The target is the proteasome endopeptidase complex from Entamoeba: MEFTHNAYQPISLGTTIIGVVYNGGVLLGADGRTSMGSIVVNRCKNKIRMVSDSIGMCTAGTAAHSETIGDYVKHALRMYTAQTGEEPTVLAAATSIKNIIYGNKSFLSSSVVCGGYDPVNGATLYRILQSGAMKQDDICVGGSGSTYIWGYCDAHFKKNMTFEEAKQFIVTAVSLAIYRDGSSGGIIHTVNITAEGVQSEFITGDKVPVPQN

The starting nanobody, numbered sequentially along its chain, is: QVQLQESGGGLVQAGGSLRLSCAASEHTFSIRTVGWFRQAPGKEREFVAAINHDVDYEYYADSVKGRFTISRDNAKRTQYLQMSSLKPEDTAVYYCAAAEGGTFWRRPETYDYWGQGTQVTVSS

The predicted pose of the binder on its target:
């Protein structure tokens, strides 16, 4: 009995994180808890966090790891602004995440998608692996759910998507991961980051169209 | 239906402090963002601050950064705007707003519910 319970530890099961650059900004996405209706407030397991006014990160790990990394990055970016007088760049945020993960790899089993907008580079997106390796791309995926969606993402991602296309792309990809993982009724969290502002949205997975074939 | 009620406004001298409160009339777990806006006579309603639990972040207008702090009391389900180092240009009616779904935190038209407002007057 004990050995079967270890197979259900929540660290990797049902975790999908994704980010895309689109023609208006960065859209981040993650799966959430299945019951987000009228009962949620006390159990905030947020996979997407903001670390500055215009930079966010998705974490494929525990809520505690996400909160800890987020707090450290927020602090590092505030120091960056205090020292330089400039707003942090997405690269600065991603580099801070990389340094934290690399310096703590014995404790952290996380991968991160970091993205947002800054006036120096515009909308950019980075993936940081558990090893601390960092790569800039227009699409980044992570978490255990990424194995289910690679084919879809490879076939359907296009540069210069509109917001509506990017949202549909992310919602479909995360819904496919939820469906393939056996999690009916999942919740999808999206965070849209633009030069004009930031928008957060929750979408119920049971109402989202999924490819039937 | 959610009703928002602001309180804590009043008259204060420049350099002083006030704390505004925003309480919901009923418990709703669908509220994702609470924002504060203000409107001075003859001006458009402008963003002051917002807090969003889903992304664990507090947003401030540049004009109030370092002087205002938004916070919440989970037990009372009340949001607060602590205002310090107040200036005469902070004089306005302050409004609490809340959003259930996708909202741009700086854009008043994206919020679903609004309070009636509370007057803050900062005398020189």

All structures and binding outcomes here are computed predictions, not measurements.

What does V55->Y/F104->Q do to the starting design, the first reference? It is predicted to weaken binding greatly. In CDR2, V55 lies against target R49 and M50 and pairs backbones with M50, while F104 in CDR3 covers target G197 to Q199. The variant cannot be placed reliably, perhaps because of the added bulk at 55 or the added polarity at 104.

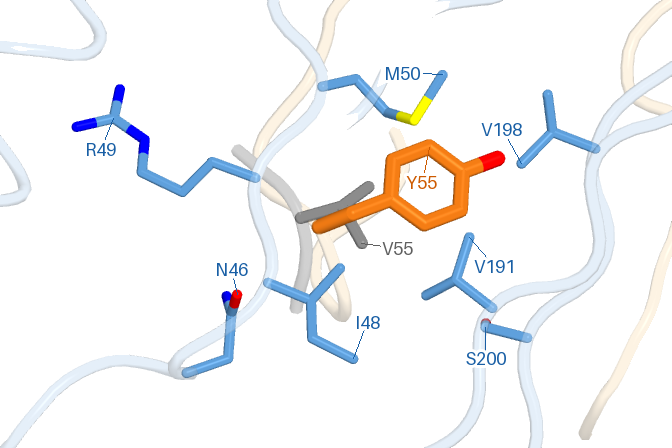
V55->Y near target R49 and M50, with the old side chain gray, the new one orange and target residues blue. Dashes in these pictures mark polar contacts in a single prediction; only those that persist from model to model count as bonds in the text.

How does F29->S/W105->Y fare? It is inferior by the score. F29 in CDR1 only grazes target S38, and W105 in CDR3 rests on target V198. Both side chains shrink, but the variant's position is too uncertain to show which change matters.

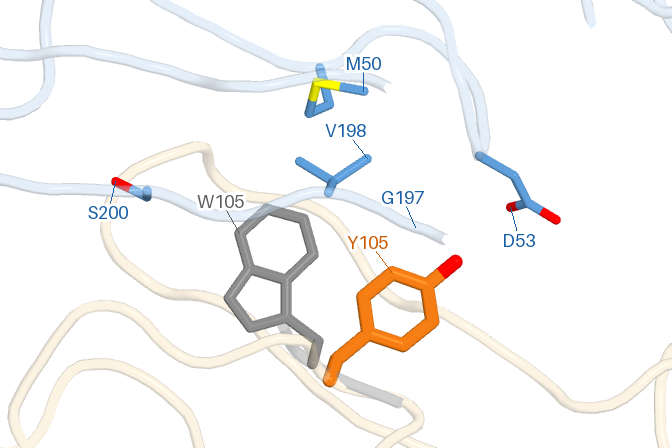
W105->Y near target G197 and V198.

What follows from Y59->I/G101->Y? The result is a predicted loss. Isoleucine at CDR2 position 59 touches target D53 as tyrosine did. In CDR3, G101 skims target S200, whereas Y101 lies against E201 and F202. These contacts do not explain the decline.

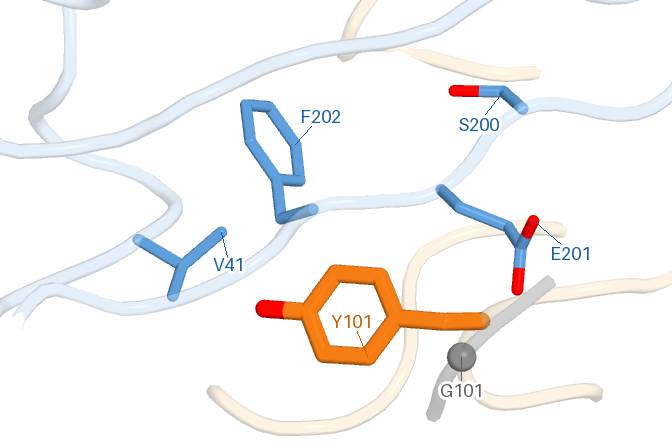
G101->Y with target S200, E201 and F202.

What happens with N52->G/Y57->I, both in CDR2? Binding is predicted to diminish sharply, and no dependable complex emerges. N52 hardly reaches target S200, but Y57 spreads across target M50 to D53 and helix residue K74, hydrogen bonding to D53's side chain and backbone. Isoleucine has neither ring nor hydroxyl, making it the likelier cause.

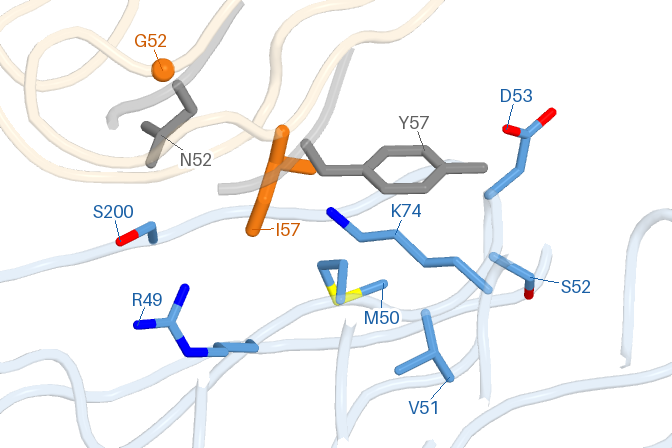
N52->G/Y57->I laid onto the reference pose, with target M50 to D53, K74 and S200.

How does F29->L/R32->K in CDR1 compare? It is far inferior by the score, with no trustworthy placement. F29 is peripheral, while R32 leans on target F202. Lysine keeps the charge but lacks arginine's flat guanidinium group, which may suit that aromatic ring.

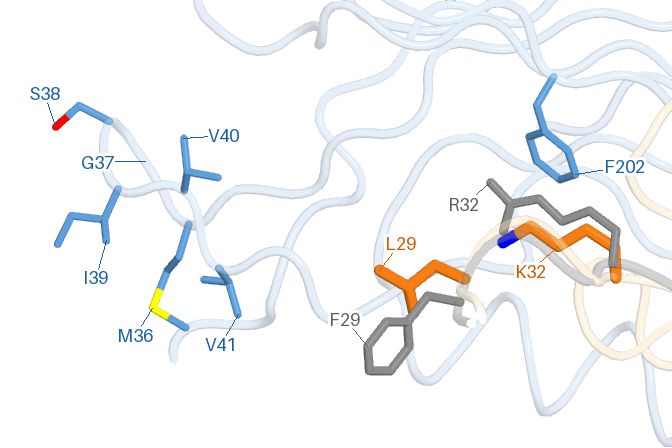
F29->L/R32->K near target S38 and F202.

What is the effect of D56->Y/R107->K? It is predicted to strengthen binding, and the variant becomes the reference. D56 in CDR2 forms salt bridges with target R49 and K74 but sits near the like-charged D71. Y56 keeps the backbone hydrogen bond to K74, lies against N46 and R49, and hydrogen bonds to N46's backbone. In CDR3, K107 forms a salt bridge with target E196, which arginine only brushed. Relieved repulsion, added packing and the new charge pair could each contribute.

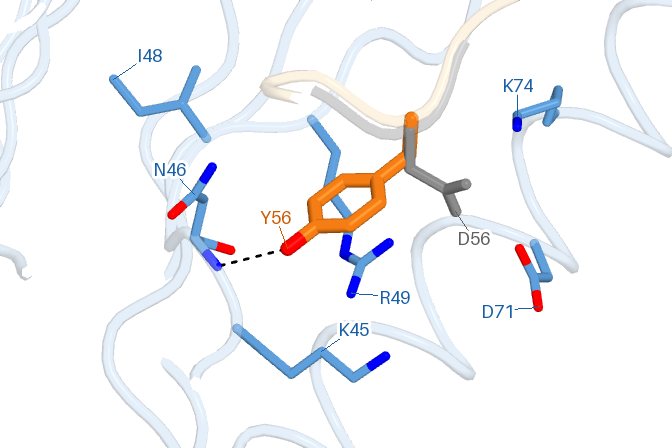
D56->Y with target N46, R49, D71 and K74.

Where does V55->I/Y57->N leave the design? It brings a large predicted loss and an unresolved binding mode. Isoleucine might crowd the backbone pairing that V55 makes with target M50, while asparagine is probably too short to span from M50 to D53 and K74 as Y57 does.

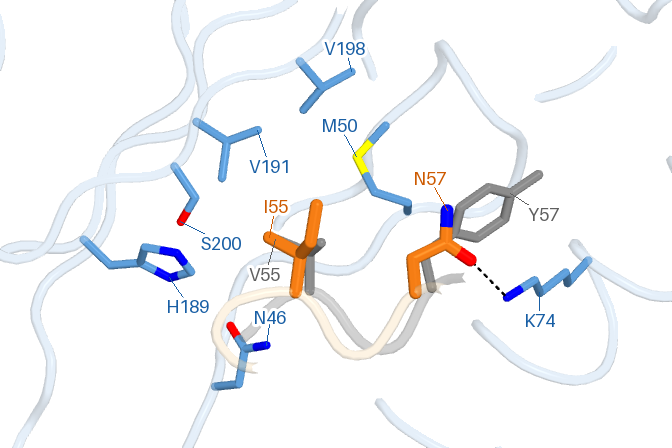
V55->I/Y57->N near target M50 and K74.

What comes of D54->E/Y59->R in CDR2? Predicted binding weakens steeply, and the model finds no convincing fit. D54 touches target F202 and makes a backbone hydrogen bond to N46, while Y59 now rests on target V198. A longer acid may fit poorly at 54, or a charge may be unwelcome beside that valine.

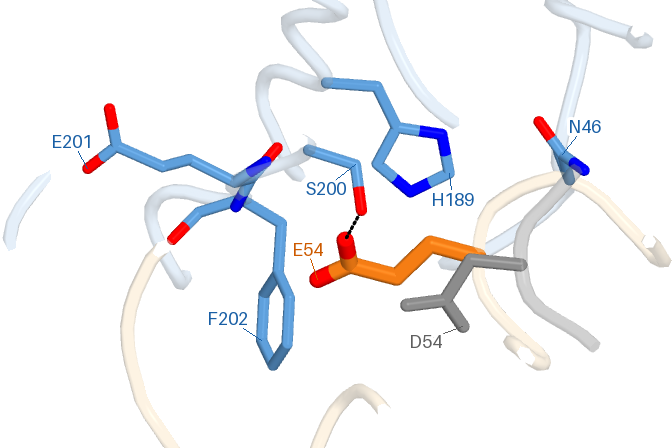
D54->E near target N46, S200 and F202.

How does Y59->L/W105->I perform? It is much inferior by the score and cannot be positioned with confidence. Both original rings contact target V198, so replacing them together with smaller aliphatic groups may leave that hydrophobic spot poorly covered.

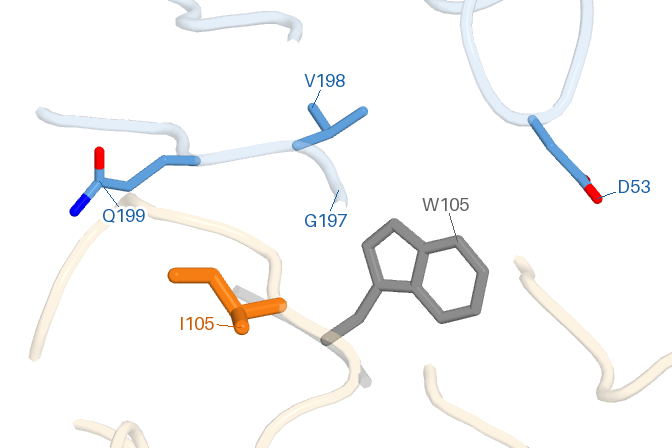
W105->I laid onto the reference pose, near target G197, V198 and Q199.

What does D54->G/V55->I do? It is predicted to diminish binding heavily, leaving the complex ill defined. These neighbors hold target N46 and M50 through backbone hydrogen bonds. Glycine removes the side chain beside target F202 and may loosen the loop, though isoleucine could also be responsible.

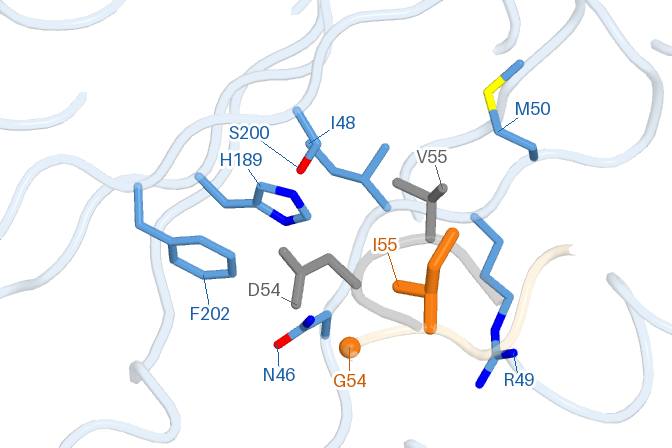
D54->G/V55->I laid onto the reference pose, with target N46, M50 and F202.

How does N52->Q/W105->Y turn out? This is a predicted gain, and both mutations pass into the reference. N52 only skirts target S200, whereas the longer Q52 hydrogen bonds to V198's backbone. Y105 keeps tryptophan's contact with V198 and adds G197, and binder D54 gains a hydrogen bond to target S200. W105->Y also appeared in an earlier, inferior variant, so its value may depend on the accompanying residues.

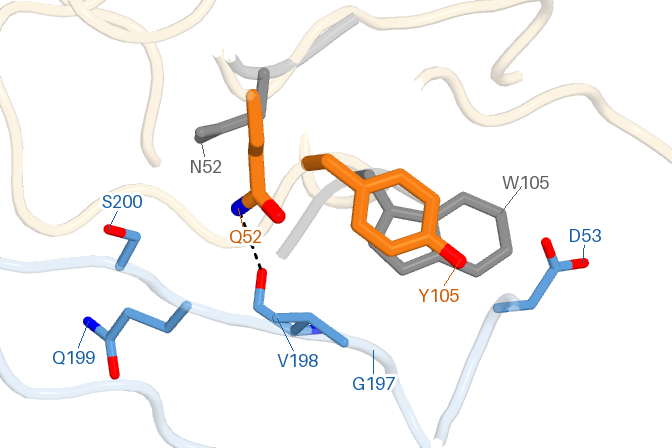
N52->Q/W105->Y with target G197 to S200.

What results from D54->I/Y57->N? The predicted loss is large, with no settled docking position. Isoleucine cannot reproduce D54's side-chain hydrogen bond to target S200, and asparagine again removes the ring that covers target M50, S52, D53 and K74. Either could account for it.

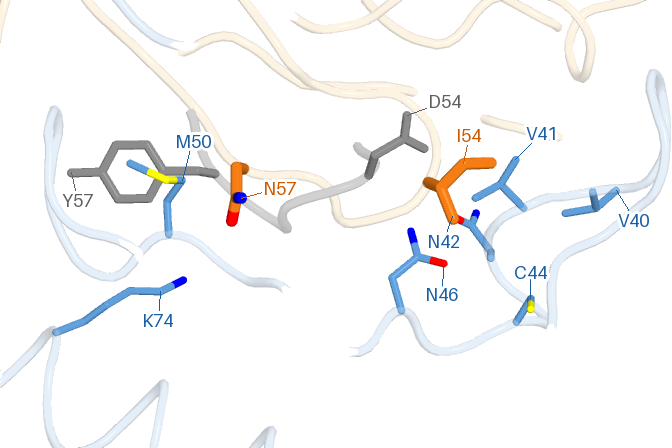
D54->I/Y57->N laid onto the reference pose, near target N46, M50 and K74.

What about F104->L/Y105->V in CDR3? It is predicted to boost binding and becomes the reference. L104 retains phenylalanine's contacts with target G197 and Q199 but not V198, and V105 makes no consistent contact where tyrosine touched G197 and V198. Binder Y59 also leaves V198, while binder R106 regains a salt bridge with target D53 that the starting design had. Smaller side chains may let the loop settle into that pairing, although the lost packing makes the gain hard to explain fully.

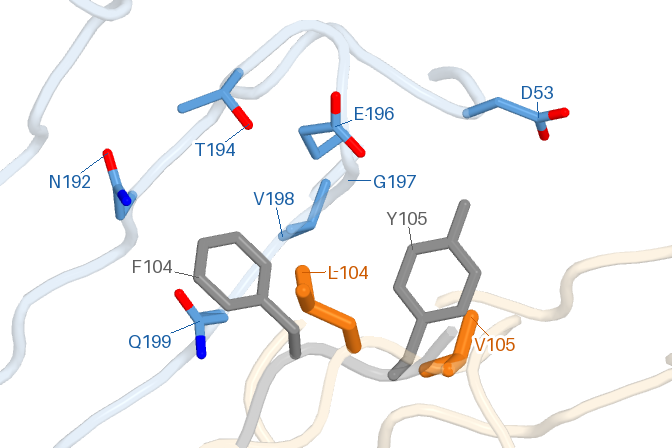
F104->L/Y105->V with target D53 and G197 to Q199.

How does Y57->T/R106->G compare? It is predicted to weaken binding severely, and its placement is unreliable. Both original residues engage target D53, Y57 through hydrogen bonds and R106 through charge. Threonine probably falls short and glycine has no side chain, so D53 may lose both partners.

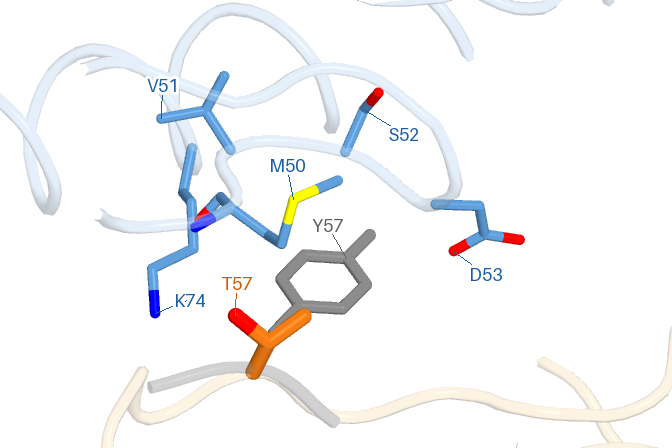
Y57->T laid onto the reference pose, with target M50 to D53 and K74.

What is the outcome of D54->S/Y57->D? It is far inferior by the score and yields no credible arrangement. Serine offers less reach than D54 toward target S200 and F202. Aspartate at 57 gives up the ring and may put negative charge near target D53, plausibly adding repulsion.

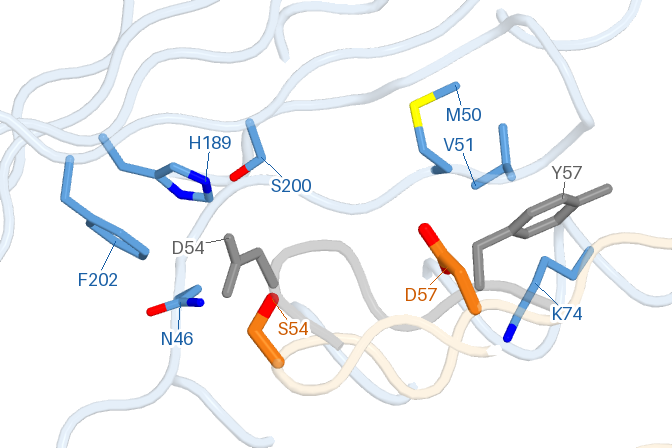
D54->S/Y57->D laid onto the reference pose, with target M50, K74, S200 and F202.

The best design carries N52->Q/D56->Y/F104->L/W105->V/R107->K. It is far superior to the start by the score, and its interface is predicted with confidence: QVQLQESGGGLVQAGGSLRLSCAASEHTFSIRTVGWFRQAPGKEREFVAAIQHDVYYEYYADSVKGRFTISRDNAKRTQYLQMSSLKPEDTAVYYCAAAEGGTLVRKPETYDYWGQGTQVTVSS

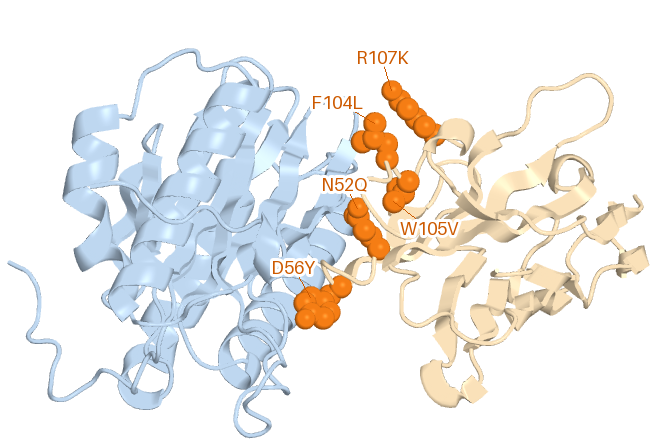
The final complex, with the target pale blue, the binder pale orange and side chains that differ from the start as orange spheres.

The predictions favor a binder that grips two stretches of target strand, around M50 and from G197 to F202, mainly through CDR2. At the first, they favor a compact V55 pairing backbones with target M50, a tyrosine at 56 against N46 and R49, and another at 57 reaching D53 and K74. Complementary charges surround this core: binder K65 and R106 meet target D53, and binder E58 meets target R78.

At the second stretch, the favored groups are largely polar. Binder Q52, R32 and G102 hydrogen bond to the target backbone at V198 and S200, D54 bonds to S200, and R32 and D54 both contact F202. A medium hydrophobic residue at 104 and a small one at 105 suffice, so aromatic bulk there appears optional.

The predictions argue against replacing D54, enlarging V55 or trading Y57 for a smaller residue, since every variant that did so suffered a large predicted loss. Because mutations always came in pairs, these preferences are inferences from recurring patterns and contacts, and no single mutation's effect is isolated.